# Mutating an antibody Fv against a Nonomuraea anti-sigma factor antagonist

The starting design was an antibody Fv that lay across several helices and an adjoining loop of its target, an anti-sigma factor antagonist from Nonomuraea. All structures and binding outcomes here were computed, and none was measured.

Target: MARLVIDMERHGDVDVVRLTGELDMSSKHLLTTALAGPLAAERPRIVLDMAGLRFCDSSGLWQLIDSQRRAESRGGGLRLAGVRGVLARLLTITQLVDQFPPYGSLEDACHWSSLR

Starting design: VH: DVQLQESGPSLVKPSQTLSLTCSVTGDSITRRFVSWIRKFPGNRLEYMGFVLSSGFVVYNPSLKSRISITRDTSKNQYYLDLNSVTTEDTATYYCANLHLDYWGQGTLVTVSA VL: DIVLTQSPATLSVTPGNSVSLSCRASQSIVKNLHWYQQKSHESPRLLIKYTDILVSGIPSRFSGSGSGTDFTLSINSVETEDFGMYFCQQSLDELPTFGGGTKLEIK

This is the structural model for those sequences.
């Protein structure tokens, strides 16, 4: 079984990218590849559903930071939903909660009214 | 805008510790990350590592045994220590933000007996 | 490590002419390639991020293109203030690497 499985959905004008498994040096290319389409859009609106993520190291964290910068550089944004477990602890230890604020549900994260 | 300024000695003797300070001003989010980069004679750039305001660090493996990057959040200052220097550590040292959008002015450090 | 190879090492040009600078990566970096200018006695200045996004305040005569392993910085109608060093940088990894630079000088 693959260490990271990525499922793609579109909710209105928001791309939802669901991660299941482990995000690290060996799997990060799967996320980079999956995000190529959404990040090519004008003003991309991306939500990463992290509820199934079981592991994330510093390499995985960099991918989240870089993907968000890339989305913002095109006038859009990238949000995390379902942050818990190891990722929640990593964001707390690194003090990145302000950069990746928690959304209570996938539905809340997909409410992108401030970017209309 | 973010402004970064390096300070420290311009001359260090071999085997000593090179110590530099980066002073950062600007909005609080962009002040959360400081990178250290050096430029050798001959224009080769080397990324040395970064530190978050939290103290979380990532170092270039080639320097890992000799480098320390720390911070003082009350002063918005970030510190680079490079131990056991040789003449091959002679370079211009820069601090920058994480994404390398904003760079300090740079400070030349010469390692010479 | 991802090695970035810049060519040519030196490029001589008469102001008003156009030039292209090359950066080649040792492995695919998708679009995670950035361009910097460094003039004498100055710190590096970001020109282009993510291959082709012009940074605010940079003149429109600068542009970038490429993907994967082969990237180009183009300067249309070079001006005298454009002379200096140009570096590429990759951000695919948390520890970036830089190209060796291209010196742009007056012919």
């Amino acid at each position: 079984m693959a260490r990271l499985v990525i499922d793609m959905e579109r909710h209105g004008d928001v791309d939802v990218v669901r991660l299941t498994g482990e995000l690290d040096m060996s799997s990060k290319h799967l996320l980079t590849t999956a995000l190529a389409g959404p990040l090519a859009a004008e003003r991309p609106r991306i939500v990463l559903d992290m509820a199934g993520l079981r592991f994330c190291d510093s390499s995985g964290l960099w991918q989240l930071i870089d993907s968000q910068r890339r989305a913002e550089s095109r006038g859009g944004g990238l949000r995390l939903a379902g942050v818990r477990g190891v990722l929640a602890r990593l964001l707390t230890i690194t003090q990145l909660v302000d950069q990746f604020p928690p959304y209570g549900s996938l539905e809340d994260a997909c409410h992108w009214s401030s970017l209309r | 805008d973010v402004q970064l300024q390096e300070s420290g000695p311009s001359l260090v003797k071999p085997s000593q510790t090179l110590s530099l300070t980066c002073s950062v001003t600007g909005d609080s989010i962009t002040r959360r990350f400081v990178s250290w980069i050096r430029k050798f004679p001959g224009n080769r750039l080397e990324y040395m590592g970064f530190v978050l305001s939290s103290g979380f660090v990532v170092y270039n493996p080639s320097l890992k045994s000799r480098i320390s990057i720390t911070r003082d959040t009350s002063k918005n200052q970030y510190y680079l220590d490079l131990n056991s220097v040789t003449t091959e550590d002679t370079a211009t040292y820069y601090c920058a933000n994480l994404h390398l959008d904003y760079w300090g002015q740079g400070t030349l450090v010469t390692v010479s007996a | 490590d991802i090695v970035l190879t810049q060519s040519p090492a030196t490029l001589s040009v008469t102001p008003g002419n156009s030039v292209s600078l090359s950066c080649r990566a040792s492995q695919s970096i998708v679009k995670n390639l950035h361009w910097y200018q460094q003039k004498s006695h100055e710190s590096p200045r970001l020109l282009i991020k993510y291959t082709d996004i012009l940074v605010s305040g940079i003149p429109s005569r600068f542009s970038g293109s490429g993907s994967g392993t082969d990237f180009t910085l183009s300067i249309n109608s070079v001006e005298t203030e454009d002379f200096g060093m140009y570096f590429c940088q990759q951000s695919l990894d948390e520890l970036p690497t830089f190209g060796g630079g291209t010196k742009l000088e007056i012919k």

HC and LC mark the binder's heavy and light chains, numbered sequentially rather than by an antibody scheme. Residues without either prefix belong to the target.

The heavy chain covered Thr94 through Leu96, with HC Arg32 forming a salt bridge to nearby Asp98, while CDR-H3 met Trp62 and Arg69. The light chain followed the helix from Trp62 to Arg74 and also reached Lys28.

## Trial 1: LC Lys31Ala

For LC Lys31Ala, the predicted outcome was a gain of affinity over the start. The CDR-L1 lysine had rested against Arg70, which alanine only grazed, and HC Arg32 lost its hydrogen bond to the Gln95 backbone. Removing a positive charge beside an arginine probably relieved repulsion. This variant became the incumbent, the best design so far and the base for further mutation.

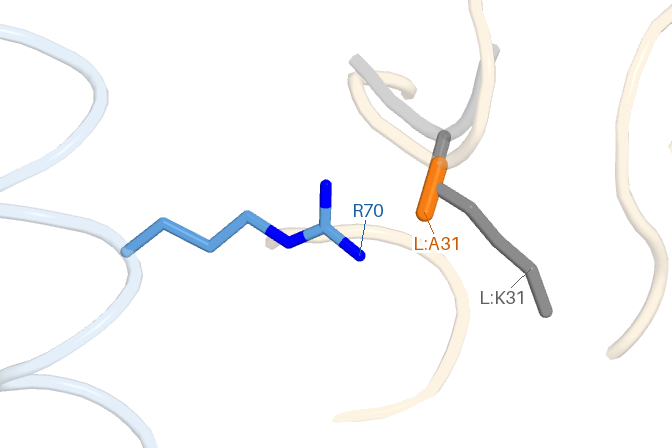
LC Lys31Ala beside Arg70, with the old side chain gray, the new one orange and target residues blue. Only one of the repeated predictions is pictured each time, with dashes for its possible hydrogen bonds; the discussion ignores those that don't recur across predictions.

## Trial 2: LC Tyr50Glu

In the modelled complex, LC Tyr50Glu bound far less favorably than the incumbent and was dropped. The CDR-L2 tyrosine had hydrogen-bonded to the side chain and backbone of Asp66 while lying against Arg69, Arg70 and Ser73. The variant could not be placed reliably, so its contacts were unknown. Losing the ring and putting an acid near Asp66 may both have hurt.

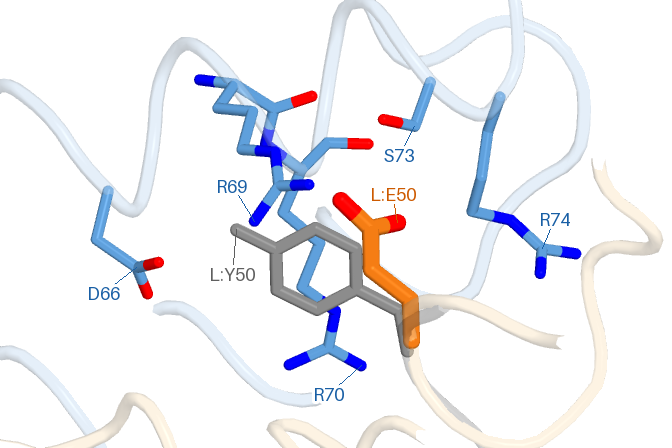
LC Tyr50Glu, overlaid on the earlier design's pose, with Asp66, Arg69, Arg70, Ser73 and Arg74.

## Trial 3: HC Val57Thr

Computed affinity for HC Val57Thr showed no real departure from the incumbent. Neither residue made lasting contact with the target from this CDR-H2 position, which may explain why a similarly sized polar side chain was tolerated. HC Arg32 regained its bond to the Gln95 backbone, and HC Phe56 lost contact with Thr94. Valine stayed.

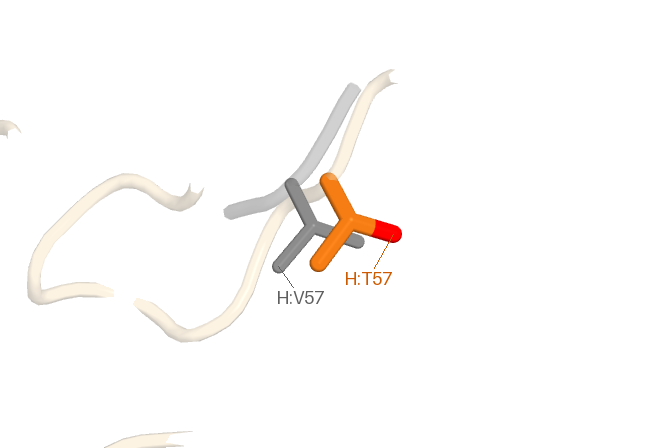
HC Val57Thr, with no target residue near enough to draw.

## Trial 4: LC Ser91Trp

Following LC Ser91Trp, the complex showed impaired predicted binding. The CDR-L3 serine had hydrogen-bonded to Asp66 and, through its backbone, to Trp62. The new tryptophan leaned on Trp62 but made neither bond. Extra aromatic surface apparently could not replace well-placed polar contacts, and serine was retained.

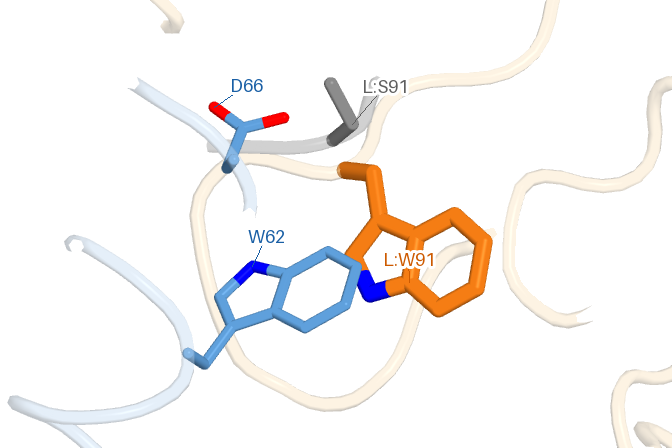
LC Ser91Trp with Trp62 and Asp66.

## Trial 5: HC His99Phe

Applied to the incumbent, HC His99Phe was predicted to be binding-neutral. The CDR-H3 histidine had sat against Trp62 and Arg69, and phenylalanine kept those contacts while adding Ile65. Either flat ring seemed to fill the space adequately. Histidine remained.

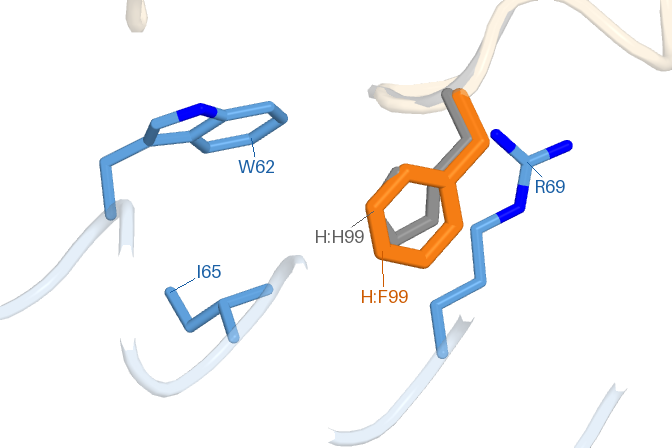
HC His99Phe with Trp62, Ile65 and Arg69.

## Trial 6: LC Asp52Trp

The LC Asp52Trp variant was expected to bind far less tightly than the incumbent. The CDR-L2 aspartate had formed a salt bridge with Arg74, whereas tryptophan merely lay against that arginine. The size of the loss suggested that charge pairing mattered here, although the added bulk could also have contributed. Aspartate was kept.

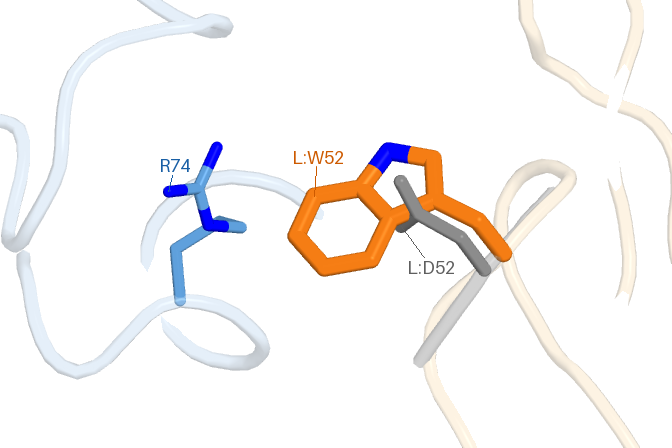
LC Asp52Trp beside Arg74.

## Trial 7: HC His99Asp

For HC His99Asp, the prediction was a large loss of affinity. Aspartate gained a salt bridge to Arg69 but gave up histidine's contact with Trp62. The HC Asp101 bridge to Arg69 and the LC Lys49 hydrogen bond to Ser73 also disappeared. The new acid seemed only to displace an existing charge partner while sacrificing ring packing, and it was discarded.

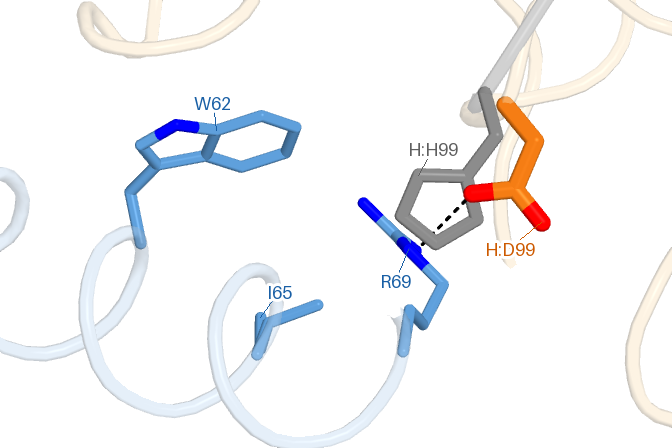
HC His99Asp with Trp62, Ile65 and Arg69.

## Trial 8: HC Gly55Glu

In the model, HC Gly55Glu bound more favorably than the incumbent. The CDR-H2 glycine had made no stable contact, and glutamate only brushed Ile93, but its neighbors changed. HC Ser53 and HC Arg32 gained hydrogen bonds to the backbones of Ile93 and Gln95, respectively. HC Phe56 reached Leu61, while HC Ser54 left Thr94 and Gln95.

Replacing a flexible glycine may have settled the loop differently, with no need for the charge itself. The mutation joined LC Lys31Ala in the new incumbent.

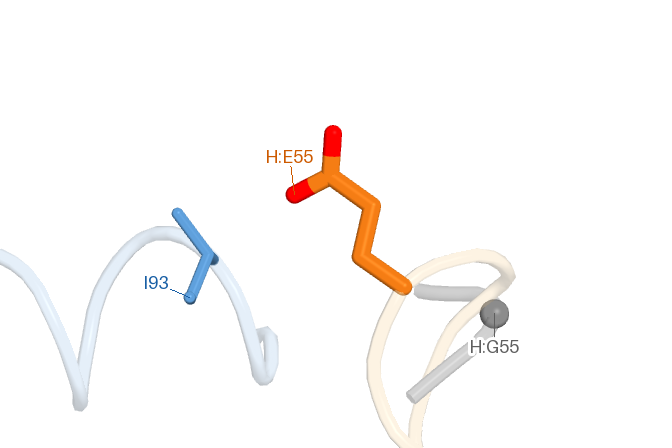
HC Gly55Glu near Ile93, with the old binder overlaid on the new pose.

## Trial 9: LC Asp93Arg

Computed affinity for LC Asp93Arg declined from that of the incumbent. The CDR-L3 aspartate had paired with Lys28 and bonded through its backbone to Trp62. Arginine put a like charge beside Lys28, probably turning attraction into repulsion. Farther away, HC His99 gained a backbone hydrogen bond to Arg69, but the bonds from HC Ser53 to Ile93 and HC Arg71 to Gln95 were lost. The mutation was rejected.

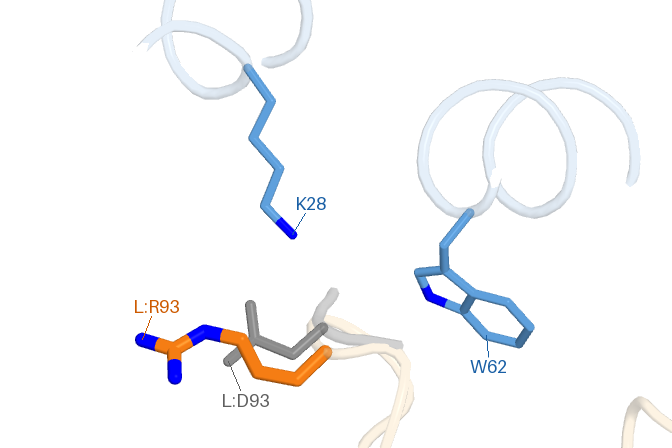
LC Asp93Arg with Lys28 and Trp62.

## Trial 10: LC Leu92Val

After LC Leu92Val, modelled binding was essentially unchanged. The CDR-L3 leucine had only skimmed Lys28, Thr32 and Trp62, and the shorter valine skimmed Lys28 and Trp62. There was presumably little packing to lose. Leucine stayed.

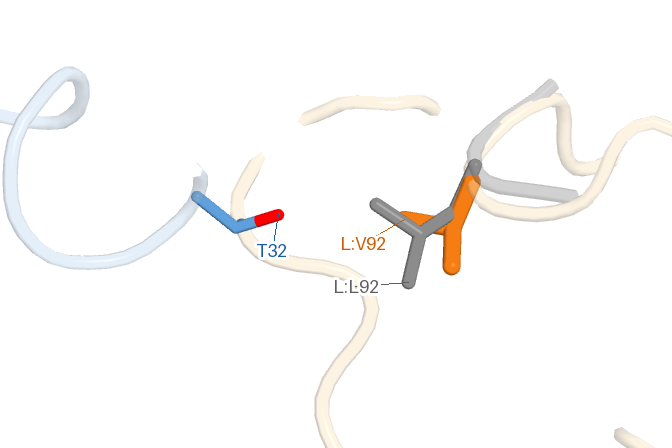
LC Leu92Val near Thr32.

## Trial 11: HC His99Tyr

Added to the incumbent, HC His99Tyr was neutral for predicted binding and was not adopted. Tyrosine kept Ile65 and Arg69, lost Trp62, and hydrogen-bonded to Gln99 and, through its backbone, to Arg69. The HC Arg32 bond to Gln95 and the HC Asp101 bridge to Arg69 went missing.

These changes may have balanced out. Since tyrosine shared some of aspartate's lost contacts without its penalty, having an uncharged ring looked more important than any single contact.

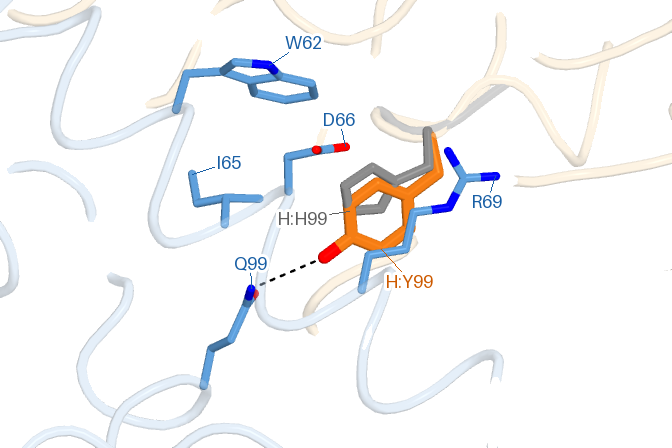
HC His99Tyr with Trp62, Ile65, Asp66, Arg69 and Gln99.

## Trial 12: HC Phe56Lys

The HC Phe56Lys variant was expected to bind about as well as the incumbent. The CDR-H2 phenylalanine had covered Ser58, Leu61, Leu90 and Thr94, while lysine lay along Leu90 and Ile93. HC Ser53 replaced HC Leu52 against Thr94 and lost its bond to Ile93, and HC Arg71 lost its bond to Gln95. Lysine's aliphatic stem may have partly replaced the ring, but the contacts did not fully explain the tolerance. Phenylalanine remained.

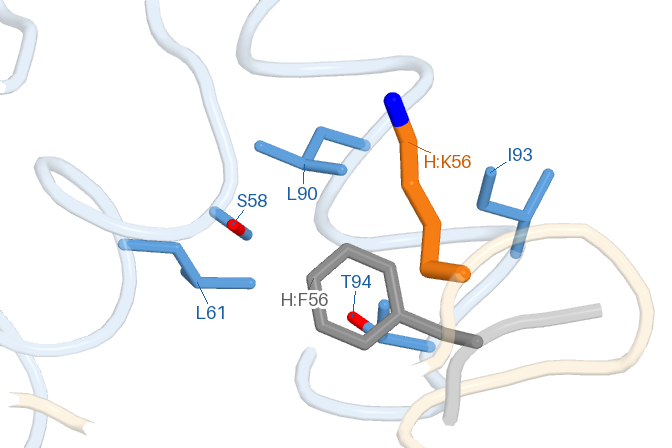
HC Phe56Lys with Ser58, Leu61, Leu90, Ile93 and Thr94.

## Trial 13: HC Glu55Arg

For HC Glu55Arg, the prediction was no appreciable change in affinity. Where glutamate had brushed Ile93, arginine approached the like-charged Arg89, and HC Arg32 gained packing against Gln95. Tolerance of a charge reversal argued against an electrostatic explanation for the earlier gain here. Glutamate was kept.

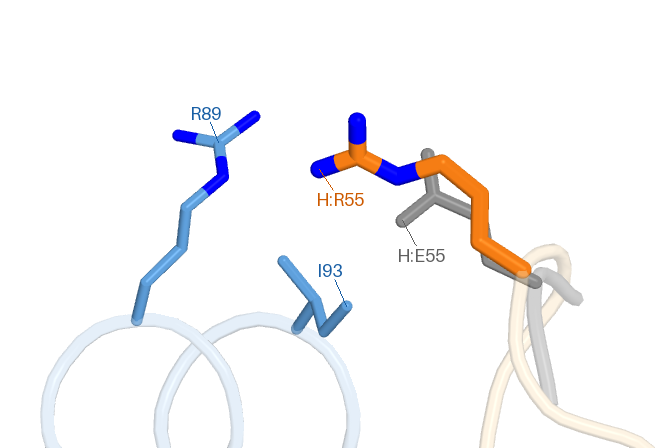
HC Glu55Arg with Arg89 and Ile93.

## Trial 14: HC Glu55Met

As modelled, HC Glu55Met bound about as favorably as the incumbent and was not carried forward. Methionine lacked even glutamate's light touch on Ile93, and HC Arg32 lost its bond to the Gln95 backbone. With acidic, basic and nonpolar residues performing alike, the benefit most plausibly came from replacing glycine.

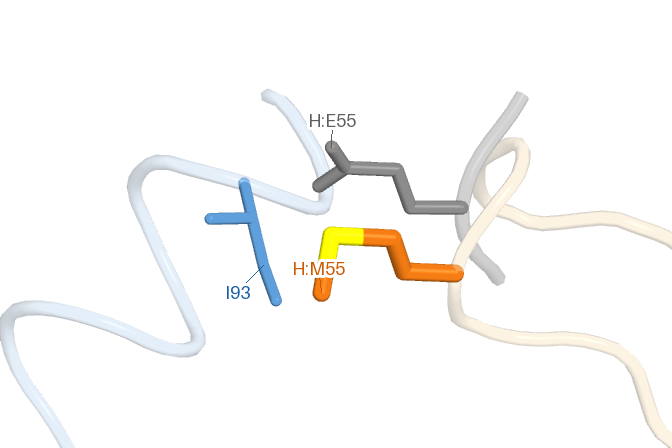
HC Glu55Met near Ile93.

## Trial 15: LC Ile53Trp

Computed affinity for LC Ile53Trp fell below the incumbent's. Tryptophan preserved the CDR-L2 isoleucine's contacts with Ser73 and Arg74 and added a hydrogen bond to the Ser73 backbone. However, LC Tyr50 came away from Ser73, and HC Arg32 lost its salt bridge to Asp98. The larger ring may have shifted how the Fv sat. Isoleucine was retained.

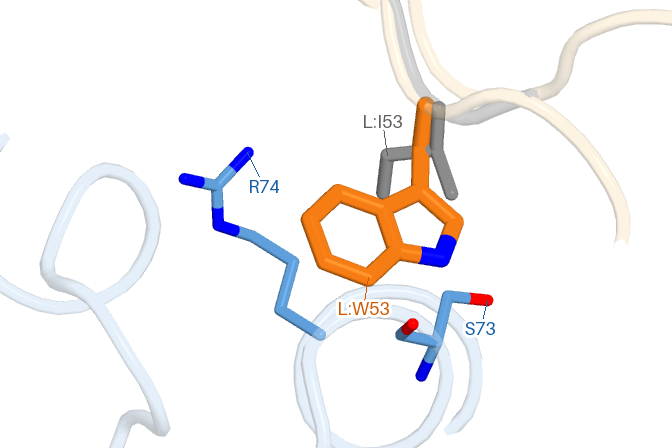
LC Ile53Trp with Ser73 and Arg74.

## The final design: LC Lys31Ala with HC Gly55Glu

The best design overall carried LC Lys31Ala and HC Gly55Glu. It was predicted to bind far better than the start, and its interface was modelled with confidence.

Final design: VH: DVQLQESGPSLVKPSQTLSLTCSVTGDSITRRFVSWIRKFPGNRLEYMGFVLSSEFVVYNPSLKSRISITRDTSKNQYYLDLNSVTTEDTATYYCANLHLDYWGQGTLVTVSA VL: DIVLTQSPATLSVTPGNSVSLSCRASQSIVANLHWYQQKSHESPRLLIKYTDILVSGIPSRFSGSGSGTDFTLSINSVETEDFGMYFCQQSLDELPTFGGGTKLEIK

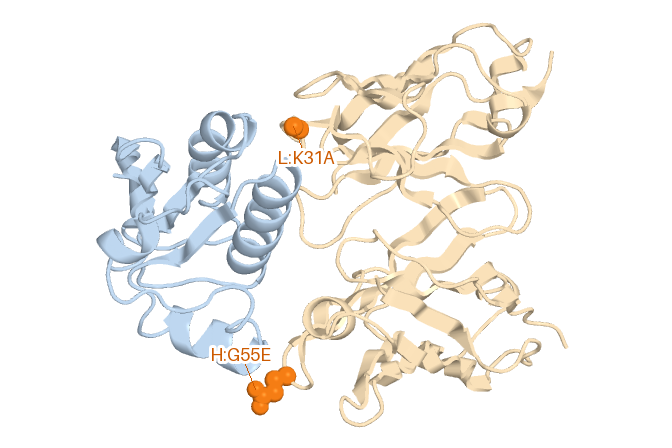
The whole final complex, with the target pale blue, the binder pale orange and the LC Lys31Ala and HC Gly55Glu side chains as orange spheres.

## What this target wanted from a binder

The predictions favored acids facing the target's basic residues, namely LC Asp52 at Arg74 and LC Asp93 at Lys28, and alanine over lysine at LC position 31 beside Arg70. Around Asp66 they favored the hydroxyl-bearing LC Tyr50 and LC Ser91. At HC position 99, against Arg69, histidine, phenylalanine and tyrosine served about equally. HC position 55 did better with each tested side chain than with glycine, while HC positions 56 and 57 and LC position 92 tolerated the substitutions tried.

HC Arg32 at Asp98, HC Leu98 at Trp62 and LC Glu94 at Ser58 and Ser59 also belonged to the modelled interface, but their requirements went untested. The predictions argued against an acid in place of the ring at LC 50 or HC 99, a positive charge at LC 93, and tryptophan at LC 52, 53 or 91, even where it made new contacts.